Side-chain recognition between a minibinder and an HFX-2341-like domain

The starting design was an 89-residue minibinder that laid its second and third helices against the target, an HFX-2341-like N-terminal domain-containing protein.

Target sequence: MKYIVIAPLGDMMDALYVGIKEFPTEKIILVTADRKRQEAIKIKNDLEKFKIPTHIMYVLGNSETEIWESTFMAIARIRSQEIGKEILVNVATGDRTTRCAATSAAFVNGLKAFAVDNDKALMLPVMKFNYYKIISDKKMKILKILHDKDCCSSLEELSKKAKMSLPLISYHINGNLKSDGLKEMGLVETTENRGRISVTLSPLGKMLVRGYITPEEEAEK

Starting binder sequence: DDLDEIFDSDAERGDSGSSSSYAELIEKSYDMIRKAFARFLRFKRRRDDDDDDDEETRPAFDAYIDATDAFLRFVEAFYRALRRDRRRQ

Backbone model:
């Protein structure tokens, strides 16, 4: 089995080579701001001399938080583009901002990730949620409907918009003894107001839905 | 702060040298990162039309960065402890 390794370009690029030594690598995807283009091209050329295919994904941003967001979204996009592939996120190569983005992107997208301690790769602990693997088509449909600004002040409204029965909506929001609902997954929030239960995306849920909708679809809006 | 307290209390007890004790700390650290991340995203979205490094967004972002760094340091400690346990077995 070979991995597609996603690595932000940053302060600790020696950690890239630790990952190559430790894991069978199909290709590397370097994620970088355009201002580091020359460094990324140099690294790509060096890797390809060793027969390691390397792709550079450029991200946009003028501020630290913009670079964080674009890096986070780029990793979610790669997940969507590399369906059926084994992906491994190197969280050691970036600067403090992109390292943090890569770590969080791996958690949210259910990607295997590793850090580096000296010359050793350290797999991050097993994530409890692989949102893309455990989110059913019906749950994802509900999340996309909740992404609409006007939804939802009640379970009845959500039931009508999703074309699902009220018990089925309640099951997907609250879960049961055998299955976690969207609320326990941390993807939706509920508030009760005068006997009605309103449902909204949590901040985590909003980021998941945006990552599931490809950047091309997001740019068309 | 909450991540610091978790690491300090279990490390000081010594019984946290077992793999199950570190596993509980990892889960708590993950939840704290998730909460800090959610707080940062709420502030960032409220400030998208101006400067996203303003007085409220920047502290939330820094706290989230610190939580992630603490988590990664803890993962390192966990693996060092695991290697120690394997050598004794």
């Amino acid at each position: 089995m070979k991995y597609i390794v996603i690595a932000p370009l940053g302060d600790m690029m020696d950690a890239l080579y630790v990952g190559i030594k430790e894991f069978p690598t199909e290709k590397i995807i370097l994620v970088t701001a355009d201002r580091k283009r020359q460094e990324a091209i140099k690294i790509k050329n060096d890797l390809e001399k060793f027969k390691i295919p390397t792709h550079i994904m450029y991200v946009l941003g003028n501020s630290e938080t913009e670079i964080w967001e674009s890096t986070f979204m780029a990793i979610a996009r790669i997940r969507s583009q590399e369906i059926g592939k084994e992906i491994l996120v190197n969280v050691a190569t970036g600067d403090r901002t992109t390292r943090c983005a890569a770590t969080s992107a791996a958690f949210v997208n259910g990607l295997k990730a590793f850090a580096v301690d000296n010359d050793k790769a350290l797999m991050l602990p097993v994530m409890k949620f692989n949102y893309y693997k455990i989110i059913s088509d019906k749950k994802m449909k509900i999340l996309k409907i909740l992404h609409d600004k006007d939804c939802c002040s009640s379970l009845e409204e959500l039931s009508k918009k999703a074309k699902m029965s009220l018990p089925l909506i309640s099951y997907h929001i609250n879960g049961n003894l055998k299955s976690d609902g969207l609320k326990e997954m941390g993807l939706v929030e509920t508030t009760e107001n005068r006997g009605r239960i309103s449902v909204t995306l949590s901040p985590l849920g909003k980021m998941l839905v945006r990552g599931y909708i490809t950047p091309e679809e997001e740019a068309e809006k | 702060d909450d991540l610091d307290e978790i690491f300090d209390s279990d490390a000081e007890r010594g019984d946290s040298g077992s793999s199950s004790s570190y596993a509980e700390l990892i889960e708590k650290s993950y939840d704290m990162i998730r909460k800090a991340f959610a707080r940062f995203l709420r502030f960032k979205r409220r400030r998208d039309d101006d400067d996203d490094d303003d007085e409220e967004t920047r502290p939330a972002f820094d706290a989230y960065i610190d939580a992630t760094d603490a988590f990664l340091r803890f993962v390192e400690a966990f693996y060092r402890a695991l290697r120690r346990d394997r050598r004794r077995q």

All structures and effects described here came from comparing computed models, and none was measured.

The binder's Phe37, Phe40, Leu41, Phe61 and Tyr64 gathered around the target's Trp68. Further along, its Ile26, Tyr30, Phe71 and Val75 covered a nonpolar patch formed by the target's Phe107, Leu124, Pro125 and Met127. Charged residues lined the rim. Each design was made from the best so far, called the baseline, and every replacement was in the binder.

The first design carried Phe37Ile/Ile65Asp. Phe37 had rested against the target's Trp68, Phe72, Ser104 and Leu204, and Ile65 against its Arg96 and Cys100. With this pair built in, the binder was predicted to be a far looser partner. No reliable pose emerged. Removing a buried ring and putting a charge in a packed site could each have been costly, and the pair was discarded.

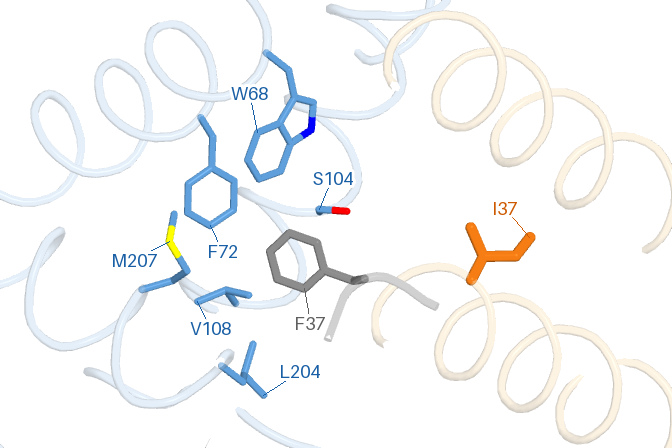
Phe37Ile overlaid on the baseline pose, with the old side chain gray, the new one orange and target residues, including Trp68, Phe72 and Leu204, blue. Each close-up shows one of several predicted models, with close polar atoms joined by dashes; the text goes by what most predictions agree on, which may be fewer bonds.

Leu41Tyr/Tyr64Trp altered two neighbors of the target's Trp68. Leu41 had also touched the target's Pro203 and Met207, while Tyr64 had hydrogen-bonded to its Trp68, Ser104 and Cys100 backbone. The predicted outcome was a large loss of affinity. The binder could not be placed with confidence. Both replacements added bulk, perhaps more than the site could hold, and tryptophan also lacked the tyrosine hydroxyl.

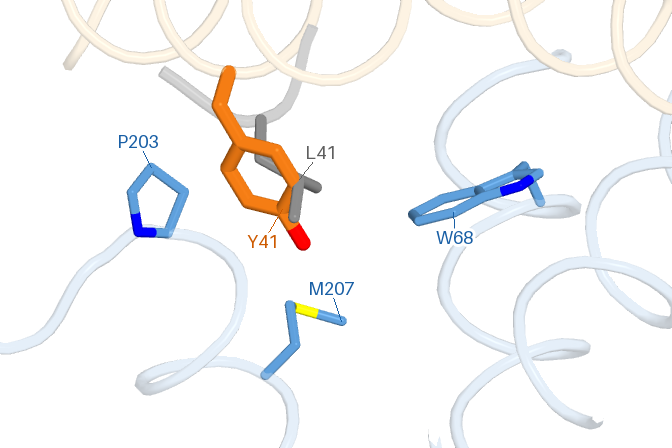
Leu41Tyr overlaid on the baseline pose beside the target's Trp68, Pro203 and Met207.

Phe71Met replaced a ring that had lain against the target's Phe107, Leu124 and Pro125. The computed verdict was reduced binding. Of those partners methionine kept only Phe107, and the binder's Val75 also lost its contact with the target's Leu124. A flexible chain probably covered this patch less well than a broad, rigid ring.

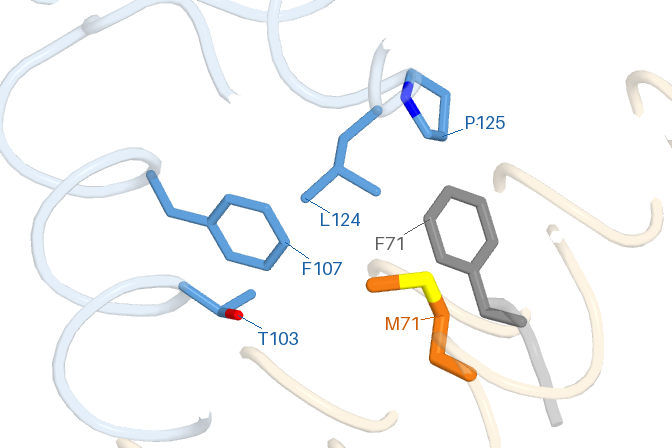
Phe71Met with the target's Thr103, Phe107, Leu124 and Pro125.

In Phe40Leu/Arg83Tyr, the old phenylalanine had touched the target's Thr65 and Trp68, and the arginine had sat near its similarly charged Lys120. The target was predicted to find this design a looser partner. The pose shifted, with Leu40 reaching only the target's Trp68 and Tyr83 leaning on its Lys120. Lost packing may have outweighed any relief of repulsion, although neither replacement was tried alone.

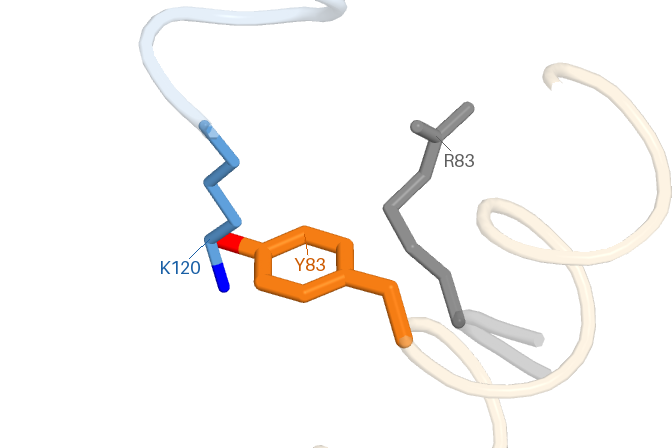
Arg83Tyr beside the target's Lys120, with the old binder overlaid on the new pose.

Arg80Lys exchanged one positive side chain for another at a salt bridge to the target's Asp117. The prediction was essentially no change in affinity, and the starting design remained the baseline. The binder shifted and Lys80 only grazed that aspartate, which suggested that this bridge contributed little or that the shift made up for it.

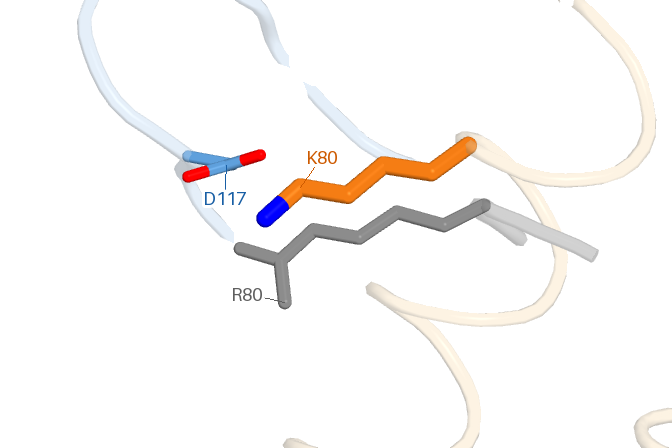
Arg80Lys with the target's Asp117.

Tyr30Phe/Arg45Glu changed a ring lying on the target's Phe107 and Met127 and a positive charge close to its Lys206. The verdict from modelling was greatly improved binding, and this design became the baseline. Phe30 met the target's Phe107 and Phe129, while Glu45 just brushed its Pro203. Dropping the hydroxyl plausibly suited the nonpolar patch, and reversing the charge removed a likely repulsion, but the credit could not be divided.

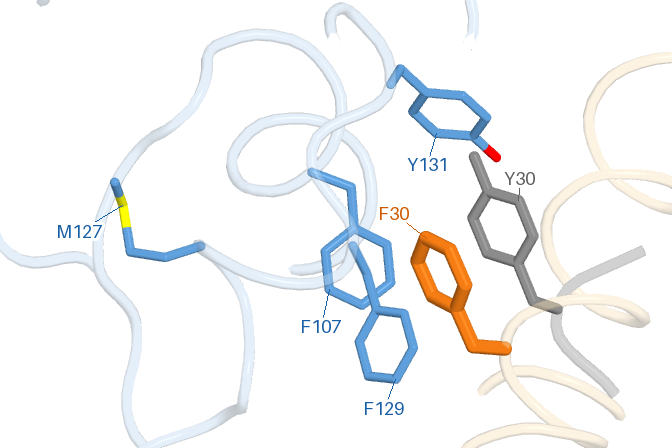
Tyr30Phe among the target's Phe107, Met127, Phe129 and Tyr131.

Leu41Ile/Phe71Tyr was made on this baseline, where Leu41 touched the target's Trp68 and Phe71 its Phe107, Leu124 and Pro125. With both engineered in, the binder was expected to be a largely unchanged partner, and neither was kept. Ile41 reached the target's Trp68, Pro203 and Met207, and Tyr71 held its Phe107 and Leu124. The pair was probably tolerated because one position stayed aliphatic and the other aromatic.

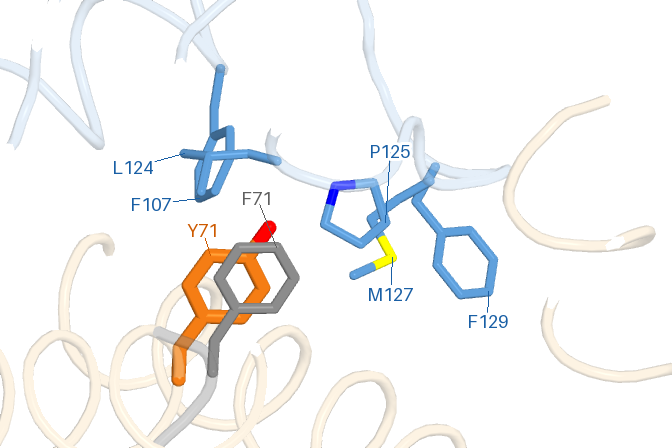
Phe71Tyr with target residues including Phe107, Leu124 and Pro125.

Arg42Asn/Phe61Gln replaced an arginine salt-bridged to the target's Glu184 and a ring set against its Glu64, Thr65 and Trp68. The predicted result was a steep fall in affinity. There was no dependable pose from which to read contacts. A polar amide was probably a poor substitute for a ring beside the target's tryptophan, though removing the arginine may also have mattered.

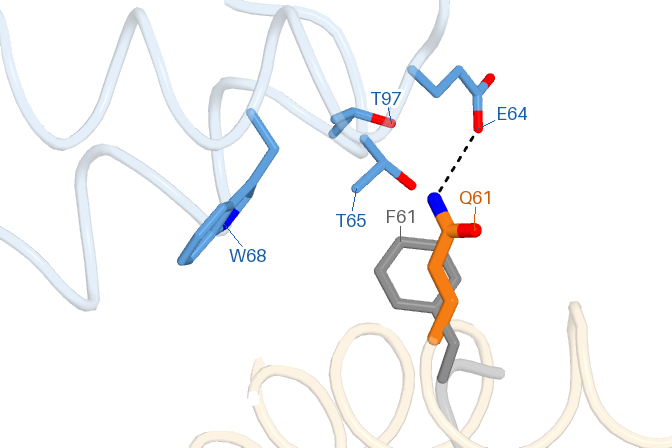
Phe61Gln with the target's Glu64, Thr65, Trp68 and Thr97.

Arg42His/Phe71Met altered the same arginine along with the ring covering the target's Phe107, Leu124 and Pro125. The computed verdict was sharply reduced binding. His42 made no salt bridge and scarcely reached the target's Pro203, while Met71 again retained only its Phe107. Methionine alone had cost less on the earlier baseline, hinting that histidine added to the damage.

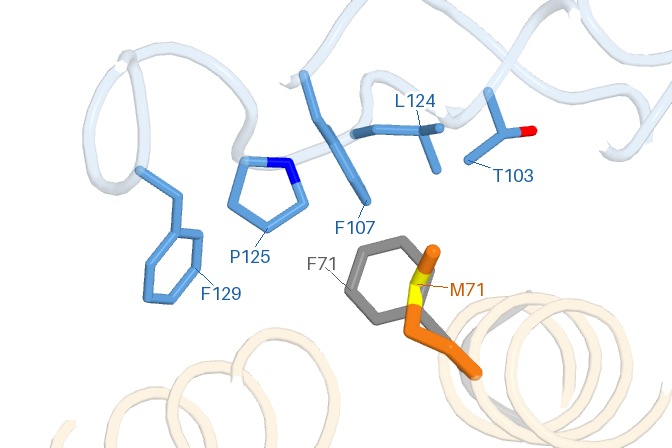
Phe71Met amid target residues including Phe107, Leu124, Pro125 and Phe129.

Ile26Ala shortened a side chain that, in this baseline, only skimmed the target's Pro125. So altered, the binder was modelled as a looser partner. Yet Ala26 settled against that proline, and the binder's Arg42 gained a salt bridge to the target's Glu189. The contacts did not explain the loss.

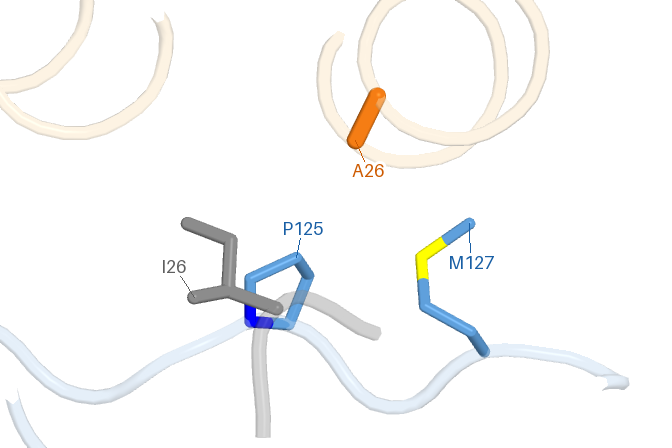
Ile26Ala near the target's Pro125 and Met127, with the old binder overlaid on the new pose.

Ile26Ala/Leu41Pro combined that shortening with replacement of the leucine resting on the target's Trp68. The predicted outcome was a large loss of affinity. Ala26 had no lasting contact, and Pro41 left the tryptophan, making only glancing contact with the target's Glu189 and Pro203. Since alanine alone had cost less, proline probably caused the extra loss, both by giving up packing and by disturbing the backbone hydrogen bonds of the second helix.

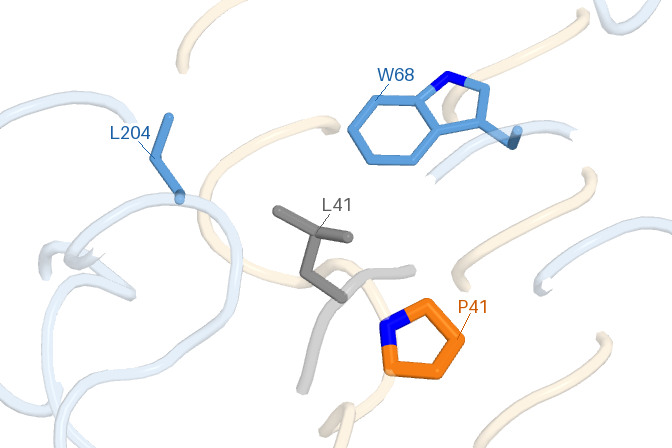
Leu41Pro with the target's Trp68 and Leu204.

Lys44Ala trimmed a lysine that had lain along the target's Glu69 and formed a salt bridge with it. The modelled verdict was reduced binding. Ala44 found no steady partner and no other contact changed, so the charge pair and its packing appeared to have been worth keeping.

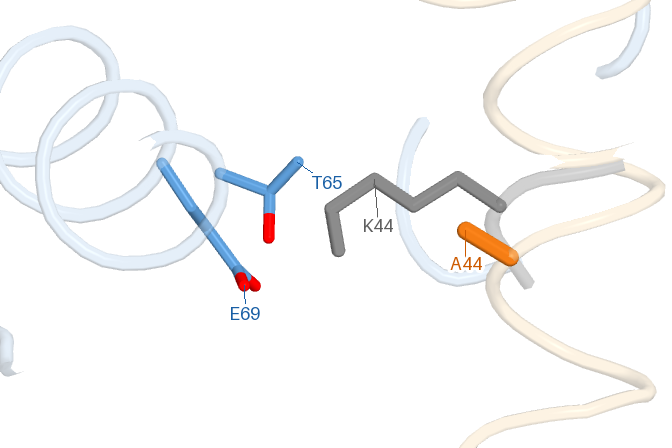
Lys44Ala with the target's Thr65 and Glu69.

In Ile26Val/Ala63Leu, the isoleucine had lightly touched the target's Pro125 and the alanine had made no regular contact with the target. This design was predicted to be a much looser partner. Val26 lay against the proline and Leu63 stayed off the interface, but the binder's Phe71 and Val75 both lost the target's Leu124, and Lys44 lost its packing against the target's Glu69. The bulkier leucine may have disturbed the binder's own helix packing, though its effect was not isolated.

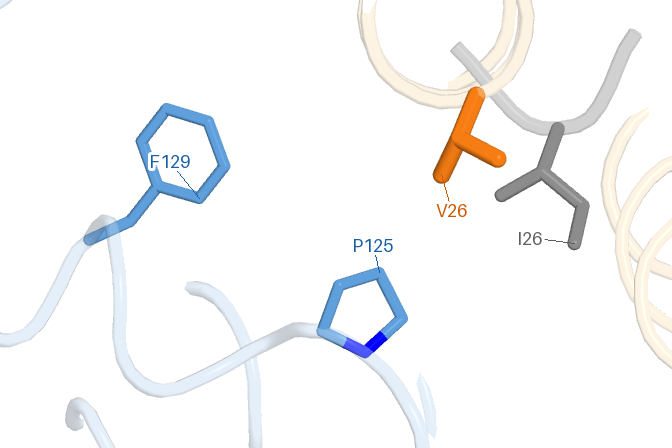
Ile26Val with the target's Pro125 and Phe129.

Glu76Ile replaced a glutamate that had touched the target's Leu122 while sitting near its negatively charged Asp117. The predicted outcome was a gain of affinity, and the replacement joined Tyr30Phe/Arg45Glu in the baseline. Ile76 fitted against both target residues. Elsewhere, the binder's Phe30 gained the target's Lys128 and Arg42 gained its Glu189 and Pro203, while Phe71 lost its Leu124. The likely benefit was the exchange of charge repulsion for nonpolar packing.

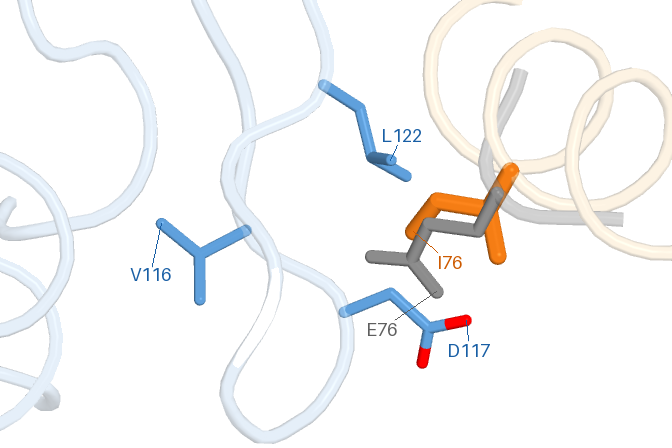
Glu76Ile with the target's Val116, Asp117 and Leu122.

Ile26Val was then made alone, at a position that now touched the target's Met127. The computed verdict was weaker binding. Val26 met the target's Pro125 instead, and the binder's Phe71 also parted from the methionine. Alanine had fared poorly here too, so the full bulk of isoleucine may have helped support the surrounding side chains.

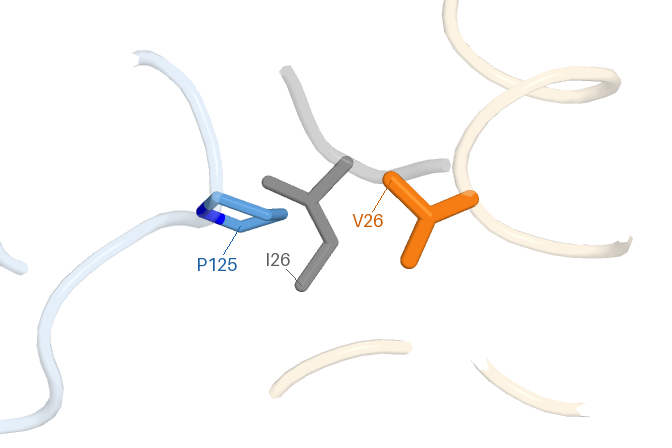
Ile26Val beside the target's Pro125, with the old binder overlaid on the new pose.

Ile65Leu/Tyr79Ala changed an isoleucine lying on the target's Arg96 and Cys100 and a tyrosine that touched its Leu122 and hydrogen-bonded to its Met123 backbone. The target was expected to find this design a looser partner. Leu65 and Ala79 kept the same packing partners, but the hydrogen bond was gone and the binder's Val75 lost the target's Pro125. The missing tyrosine seemed the likelier cause, although leucine could have contributed.

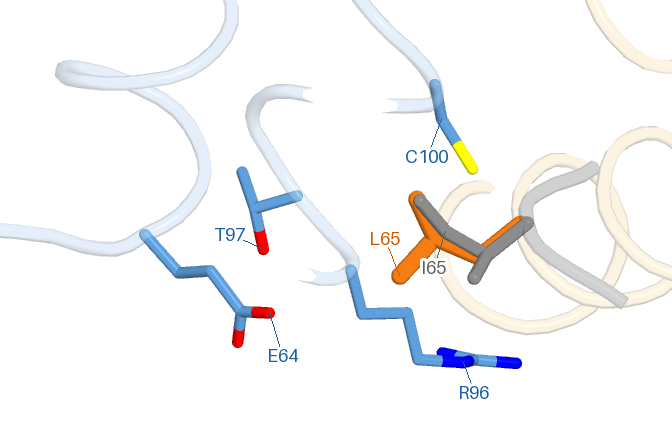
Ile65Leu with the target's Glu64, Arg96, Thr97 and Cys100.

The best design overall carried Tyr30Phe/Arg45Glu/Glu76Ile and was predicted to bind far better than the start. In its confidently modelled interface, Glu45 formed a salt bridge with the target's Lys206, where two positive charges had originally faced each other.

Final binder sequence: DDLDEIFDSDAERGDSGSSSSYAELIEKSFDMIRKAFARFLRFKERRDDDDDDDEETRPAFDAYIDATDAFLRFVIAFYRALRRDRRRQ

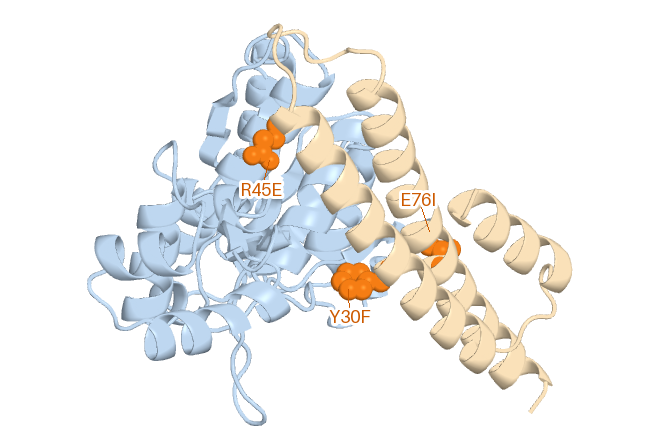
The whole final complex, with the target pale blue, the binder pale orange and the side chains of Tyr30Phe/Arg45Glu/Glu76Ile as orange spheres.

The predictions favored a binder that covered two nonpolar areas. Around the target's Trp68 and Cys100, they favored the binder's aromatic Phe37, Phe40 and Phe61, its hydrogen-bonding Tyr64, and aliphatic side chains at 41 and 65, although this evidence came from paired replacements. Around the target's Phe107 and the adjoining loop, they favored phenylalanine at binder position 30, an aromatic ring at 71, isoleucine at 26 and probably tyrosine at 79.

At the rim, the predictions favored lysine at binder position 44 facing the target's Glu69, glutamate at 45 facing its Lys206, isoleucine at 76 beside its Asp117 and Leu122, and probably arginine at 42. Position 80 accepted either arginine or lysine. The changes to avoid were smaller or strongly polar residues in the packed areas, extra bulk beside the target's Trp68, proline within a contact helix, and like charges facing the target's Asp117 or Lys206.